Mutants of a nanobody against a Haloferula DUF4259 protein

The surface this nanobody covers is mostly helical. Small serine and alanine side chains lie among glutamates, with a methionine, an acidic loop and an arginine adding variety. It belongs to our target, a DUF4259 domain-containing protein from Haloferula.

The target sequence: MGSWDTTAFANDTAADWLAELVETSGWSMIDEAFSSVIAAGGDFIEAQQGEEAIAAAEVVAWINGQPGDTAEDTDALEEWIDEQEFEADANRAKRARKVVDRIFNEPSELRTQWEEEGEFDDWRKELTSLKDRLAGG

The starting nanobody, 119 residues long: QVQLQESGGGLVQPGGSLRLSCAASGFTVSEYPMYWVRQAPEKGLEWVSTITHILGRKYYKDSVKGRFTVSRDNAKNTLYLQMNSLKPEDAAQYYCARYDKEKETAAYRGQGTQVTVSS

Here is the predicted structure of the unmutated complex.
Amino acid sequence: MGSWDTTAFANDTAADWLAELVETSGWSMIDEAFSSVIAAGGDFIEAQQGEEAIAAAEVVAWINGQPGDTAEDTDALEEWIDEQEFEADANRAKRARKVVDRIFNEPSELRTQWEEEGEFDDWRKELTSLKDRLAGG
Amino acid sequence: QVQLQESGGGLVQPGGSLRLSCAASGFTVSEYPMYWVRQAPEKGLEWVSTITHILGRKYYKDSVKGRFTVSRDNAKNTLYLQMNSLKPEDAAQYYCARYDKEKETAAYRGQGTQVTVSS
């Protein structure tokens, strides 16, 4: 609903999700966002579900040292990542890329919304950048 | 040992309601993403609903959205699926499933409970 840019953190859902993430420990909330998309298989992905999973994928890219550009305040996220002492995780990056691909493809409410708003190409480029950064740049 | 036992299926008329239960043992339902899936005679296993464990998000297959509600009762370690406005196409064997963190997939399920919808 409330989105102001095509980047992963530039929407109300991602902001709320990040606020909850920094109150948790470890990979659990990130893994949960991915598993909800994977469990749906080829079925419809809701926009909120997609936005949370894309935010989770961006956090994996941050943990792996490949953050994307963002105008959003990421101080709490950066502090949280430092506190967790994560190691770079190629398996989760691979999983994140598959999840991003699923959200990009139909049926996906988020894809439909960006197609209707006329910024679809910008969104596609942002997801391509995210997938490239998850693959190591 | 992880075990799941589904119950609450039966025969209903179109437009009727059923509440499925999934009693869990060997783990705490509130600590894992939980799923409802179903299998009709000429179809493979079909995802129906998810409830996430940390945020409690509920997701539904599009054809059941607004008619089905997933929930859990942590005191009873039980997952539920409330099914309203049932249609003939909802007839299937219904299973609950738990996410397997090691395989990163929904791996554990029970023996299922049959839902039959006929006029």

Residues are numbered sequentially along each chain, without an antibody numbering scheme. Every structure and outcome here is a computed prediction, untested by experiment.

The starting design meets the target with all three of its binding loops, CDR1, CDR2 and CDR3, and with part of its framework. Each mutant is made from the current lead, meaning the best design so far, and is compared with it. At first, that is the starting design.

1. Is Y35S harmful or helpful? Very harmful, the prediction says. The binder's Tyr35, in CDR1, rests against the target's Ala39, and with serine there the nanobody cannot be placed reliably. The ring may fill space or support neighbouring binder residues in a way that little serine cannot.

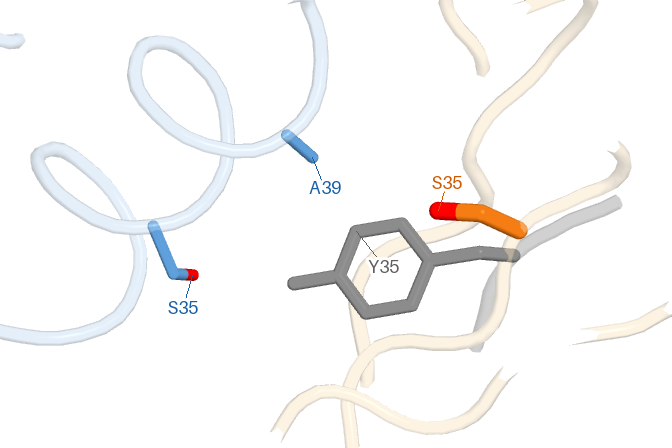
Y35S, with the old side chain in gray, the new one in orange, and the target's Ser35 and Ala39 in blue. The close-ups each come from a single predicted structure, whose polar contacts are dashed; some don't hold up in repeat predictions, and the text doesn't count them.

2. Does Y99K make this nanobody a better binder? No, it is predicted to be a far worse one. Tyr99 in CDR3 lies against the target's Ser35 and hydrogen-bonds to its Arg95. The mutant has no dependable binding position, plausibly because lysine gives up the ring and brings a positive charge toward that arginine.

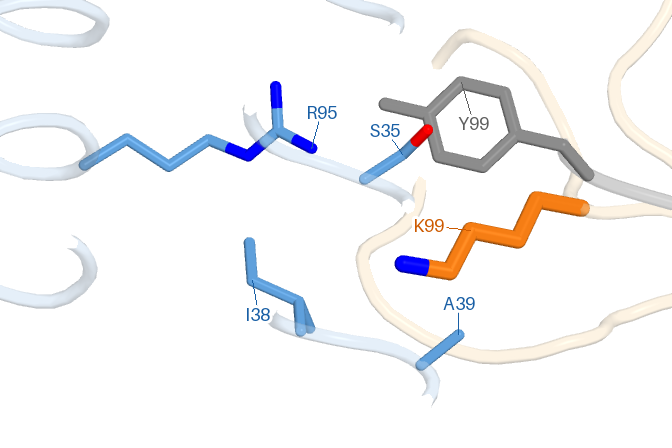
Y99K laid onto the earlier design's pose, beside the target's Ser35, Ile38, Ala39 and Arg95.

3. True or false: I54L would boost affinity for the target? False; predicted affinity falls sharply. Ile54 in CDR2 touches the target's Thr24, Ser28, Met29 and Glu32, and its backbone hydrogen-bonds to that glutamate. Leucine merely moves the side chain's branch one carbon outward, yet the docking becomes uncertain. Shape seems to matter here even when size and greasiness stay the same.

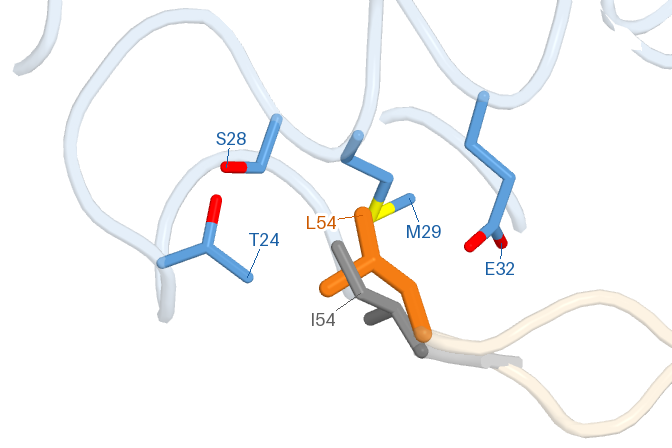
I54L superimposed on the earlier design's pose, with the target's Thr24, Ser28, Met29 and Glu32.

4. After the L55P mutation, does binding go down? Yes, predicted binding drops a long way. Leu55 in CDR2 nestles against the target's Glu20 and Met29, whereas the mutant gives no trustworthy complex. Proline has less reach, restricts the backbone and lacks an amide hydrogen, any of which could upset this loop.

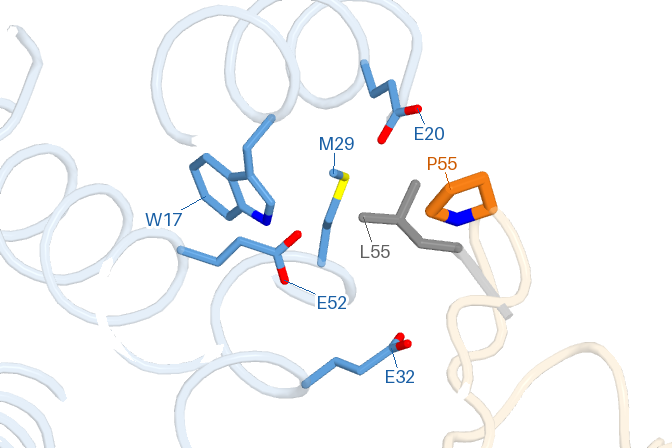
L55P among the target's Trp17, Glu20, Met29, Glu32 and Glu52.

5. Would T105G help or hurt the interaction? It is predicted to hurt. Thr105 in CDR3 makes no consistent contact with the target, so contacts do not explain why the mutant's placement is doubtful. Perhaps glycine leaves the loop too flexible.

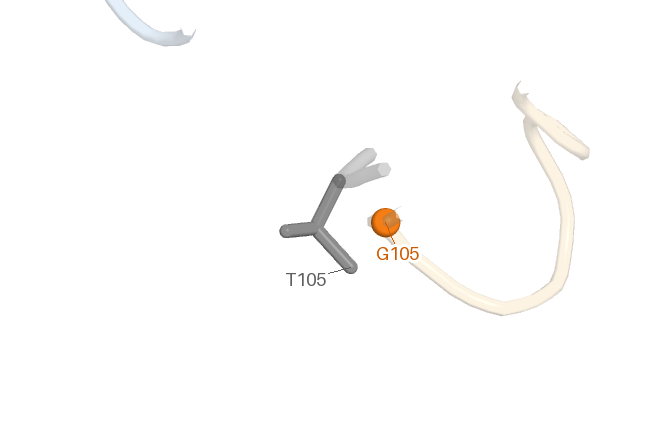
T105G, with no target residue near enough to be drawn.

6. Is L55Y harmful or helpful? Severely harmful to modelled binding. Leucine's fit against the target's Glu20 and Met29 gives way to a complex with no clear arrangement. Tyrosine offers plenty of surface for packing, but its long, flat side chain may not suit the space.

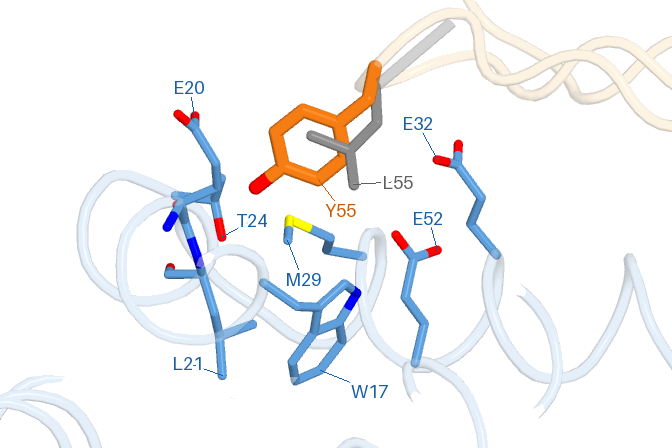
L55Y overlaid on the earlier design's pose, near target residues including Trp17, Glu20, Met29 and Glu32.

7. Does Y59R make for a better binder? No, a much worse one is predicted. Tyr59 in CDR2 leans on the target's Ser36 and Gln49 and hydrogen-bonds to its Glu52. Arginine could in principle pair with that glutamate, but no convincing complex emerges. Opposite charge appears to be a poor substitute for the ring's packing.

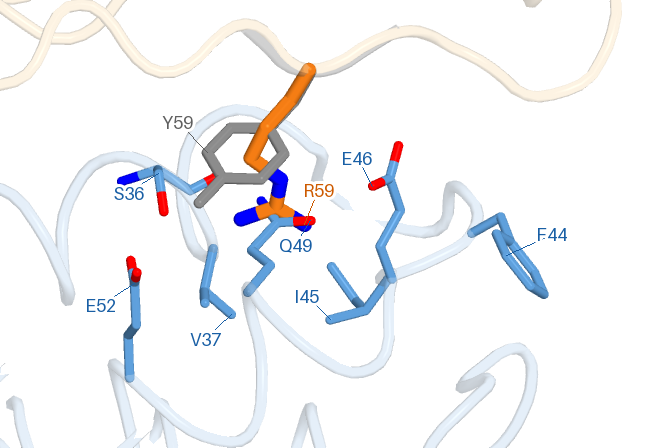
Y59R laid onto the earlier design's pose, with target residues including Ser36, Glu46, Gln49 and Glu52.

8. True or false: K101V would raise affinity? True, computed affinity goes up. Lys101 in CDR3 has no stable partner, whereas valine settles against the target's Asp31. The binder's Glu104 also gains a salt bridge to the target's Lys98, although its Tyr59 and Tyr99 lose their hydrogen bonds to the target's Glu52 and Arg95. The new packing may help, as may removing a positive charge near Arg95. This mutant becomes the current lead.

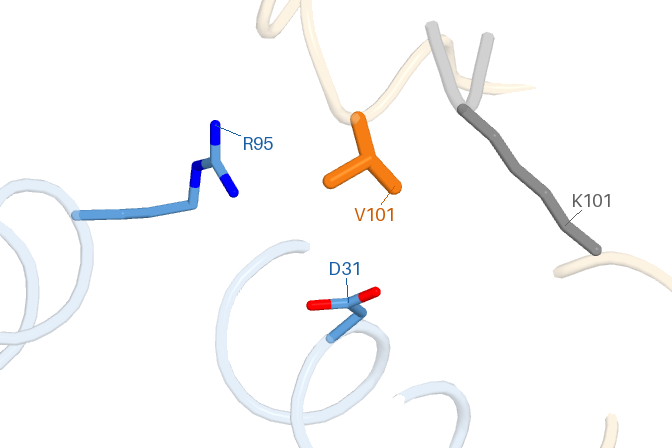
K101V beside the target's Asp31 and Arg95.

9. Once I54V is added, does binding weaken? No, it is predicted to strengthen instead. Like isoleucine in the current lead, valine touches the target's Ser28, Met29 and Glu32 and makes the backbone hydrogen bond to Glu32, so the contacts do not explain the gain. Both residues branch right next to the backbone, unlike leucine, which suggests that this position prefers a compact, beta-branched shape. The current lead is now I54V/K101V.

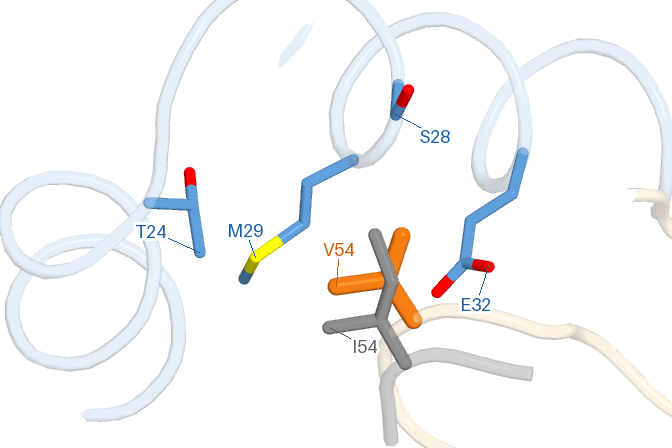
I54V with the target's Thr24, Ser28, Met29 and Glu32.

10. Would Y59A help or hurt? It hurts predicted binding badly. The binder's Tyr59 no longer hydrogen-bonds to the target's Glu52, but still covers its Ser36 and Gln49. Trimming it to alanine leaves the docking unresolved, which points to the ring itself as the valuable part.

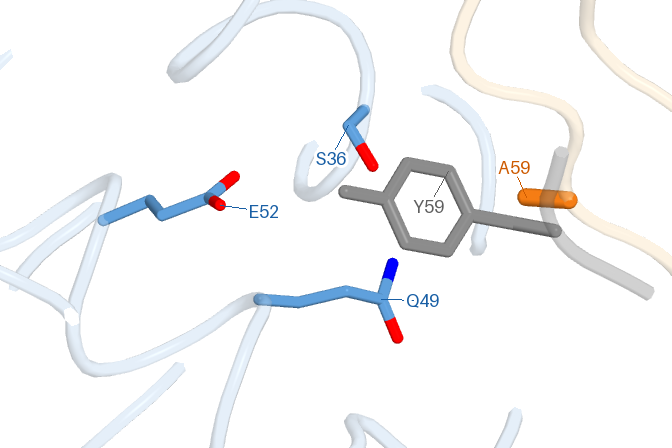
Y59A near the target's Ser36, Gln49 and Glu52.

11. Is E104D harmful or helpful? Neither, as far as the prediction can tell. The shorter aspartate keeps this CDR3 position's salt bridges to the target's Arg95 and Lys98. It loses touch with the target's Ile38, while the binder's Pro33 moves against the target's Glu32. Charge seems to count for more than length here. The current lead keeps its glutamate.

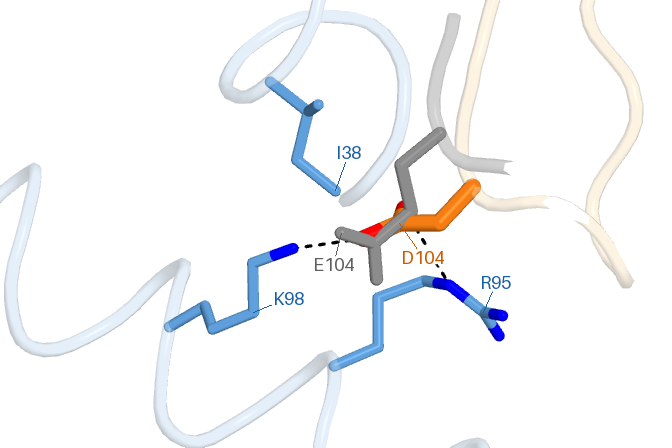
E104D alongside the target's Ile38, Arg95 and Lys98.

12. Does L55I improve the binder? No, it is computed to be far worse. Isoleucine still meets the target's Glu20 and Met29 and adds its Trp17, but loses leucine's backbone hydrogen bond to Glu32. Elsewhere, the binder's Pro33 and His53 gain packing, while its Val54 leaves the target's Ser28 and its Val101 loses a backbone hydrogen bond to the target's Arg95. The branching that suits position 54 may distort the loop at 55.

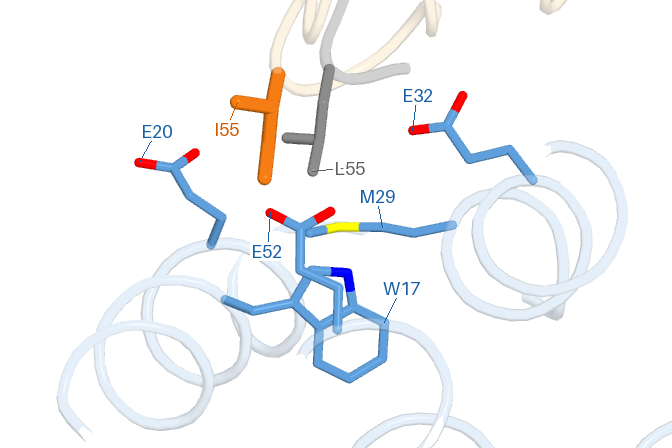
L55I amid the target's Trp17, Glu20, Met29, Glu32 and Glu52.

13. True or false: Y59R, made this time on I54V/K101V, would boost affinity? False; expected affinity again drops steeply. Tyrosine's contacts with the target's Ser36 and Gln49 are traded for a complex too uncertain to interpret. The mutations elsewhere do not seem to have made the ring dispensable.

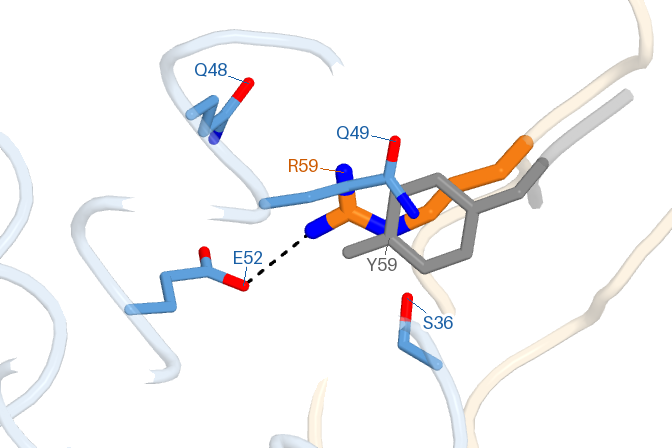
Y59R with the target's Ser36, Gln48, Gln49 and Glu52.

14. After P33L, does binding go down? No, predicted binding rises greatly. Pro33 in CDR1 only grazes the target's Glu32 and Ser35, whereas leucine sits against its Ser35 and Ser36. The binder's Tyr99 picks up the target's Ala39, while its Tyr35 gives up that contact and a hydrogen bond to Ser35. The binder's His53 also loses a hydrogen bond to Glu32. Filling the space over the small serines apparently outweighs these losses, and P33L/I54V/K101V becomes the current lead.

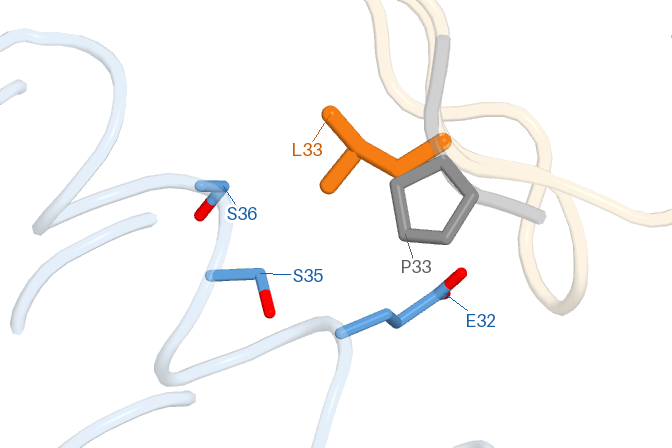
P33L next to the target's Glu32, Ser35 and Ser36.

15. Would T50M help or hurt the interaction? Hurt, according to the prediction. Thr50 in CDR2 just brushes the target's Ala39, and methionine reaches its Ser36, Ala39 and Ala40. However, the binder's framework residue Trp47 loses its packing against Ala39, while gaining a hydrogen bond to the backbone of Ala40. Methionine may be crowding a well-placed neighbour, and the current lead retains threonine.

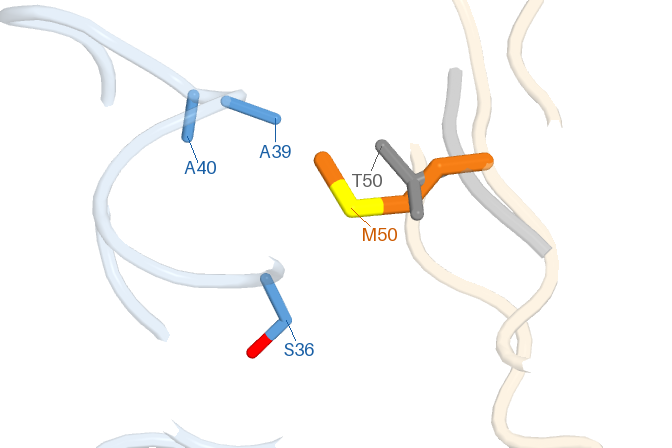
T50M beside the target's Ser36, Ala39 and Ala40.

16. Is L55F harmful or helpful? It is predicted to be very harmful. Phenylalanine preserves the contact with the target's Met29 and the backbone hydrogen bond to its Glu32, but loses its Glu20. Taken with proline, tyrosine and isoleucine, this suggests that the site needs leucine's particular shape, beyond a merely hydrophobic side chain.

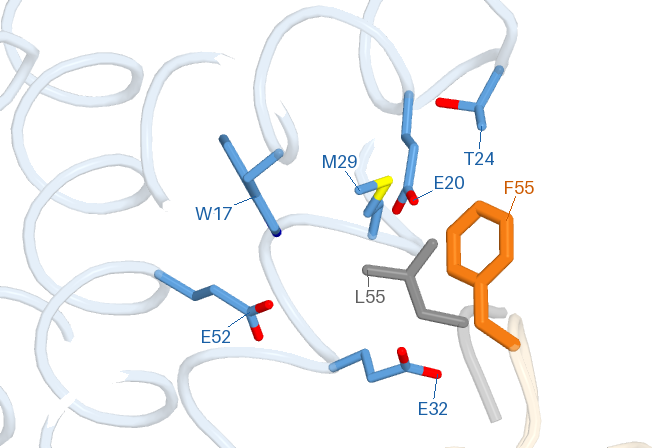
L55F with target residues including Trp17, Glu20, Met29 and Glu32.

17. Does R57W give us a better binder? No, a far poorer one, as modelled. Arg57 in CDR2 forms a salt bridge with the target's Glu52. Tryptophan spreads over the target's Thr13, Asp16, Trp17, Gln48 and Glu52 but cannot pair with the charge. Other binder residues gain some packing, yet Thr52 and Val54 lose their hydrogen bonds to the target's Glu32, and Val54 parts from its Ser28. The broader contact seems not to repay the lost polar bonds.

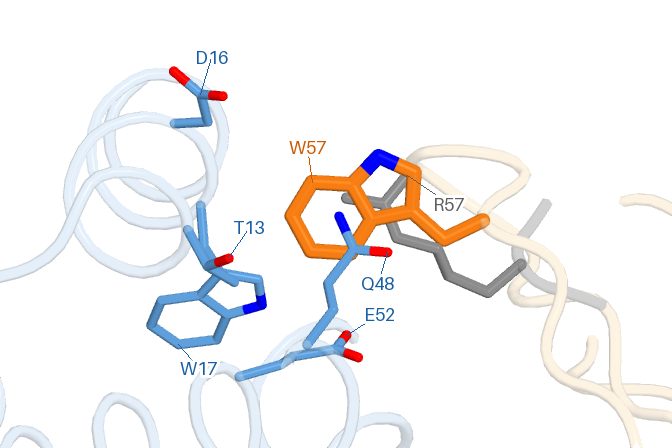
R57W among the target's Thr13, Asp16, Trp17, Gln48 and Glu52.

18. True or false: E104R would increase affinity? False; predicted affinity plunges. The binder's Glu104 touches the target's Ile38 and forms salt bridges with its Arg95 and Lys98. With arginine, the nanobody finds no credible seat on the target. Since aspartate is tolerated, repulsion between positive charges is the likely cause.

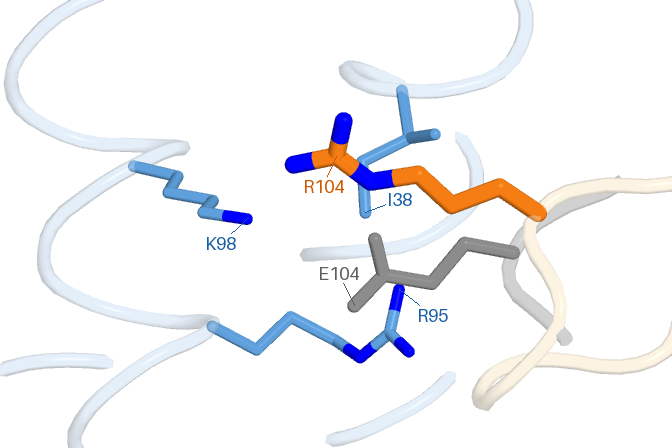
E104R near the target's Ile38, Arg95 and Lys98.

The best design of the series is P33L/I54V/K101V. It ranks far above the starting design, and its interface is predicted with confidence.

Its sequence: QVQLQESGGGLVQPGGSLRLSCAASGFTVSEYLMYWVRQAPEKGLEWVSTITHVLGRKYYKDSVKGRFTVSRDNAKNTLYLQMNSLKPEDAAQYYCARYDVEKETAAYRGQGTQVTVSS

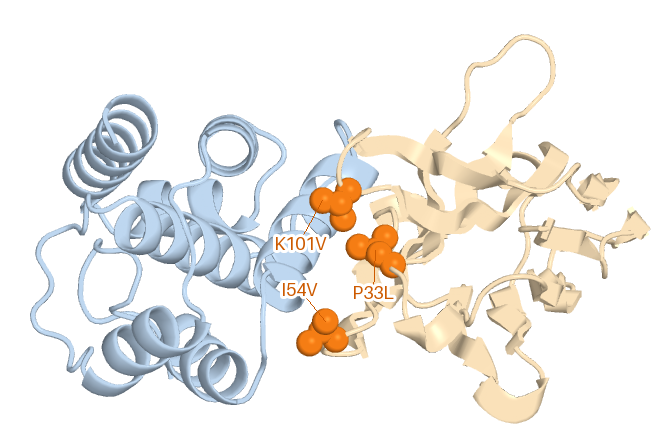
The whole final complex, with the target in pale blue, the binder in pale orange and the P33L/I54V/K101V side chains as orange spheres.

So what does this target want from a binder? The predictions favor a closely fitted CDR2, in which Thr52 and the backbone of residues 53 to 55 hydrogen-bond to the target's Glu32. Around the target's Met29, they favor a small beta-branched residue at binder position 54, preferably valine, and leucine at 55. The binder's Arg57 supplies a positive partner for the target's Glu52, and its Tyr59 an aromatic cover for the target's Ser36 and Gln49.

Over the target's Ser35, Ser36 and Ala39, the favored packing comes from leucine at binder position 33 and tyrosine at 99, with Tyr35 retained nearby. CDR3 does best with valine at 101 against the target's Asp31, and an acid of either length at 104 facing its Arg95 and Lys98. The framework's Trp47, Lys61, Asp62 and Lys65 meet the target between Ala39 and Glu46, although no mutant tests them.

The predictions disfavor positive charge at binder positions 59, 99, 101 and 104, small replacements for the tyrosines at 35 and 59, glycine at 105, proline or isoleucine at 55, and extra bulk at 50, 55 and 57. On this surface, added contact appears to pay where it fills a gap and leaves the backbone hydrogen bonds, salt bridges and framework packing intact.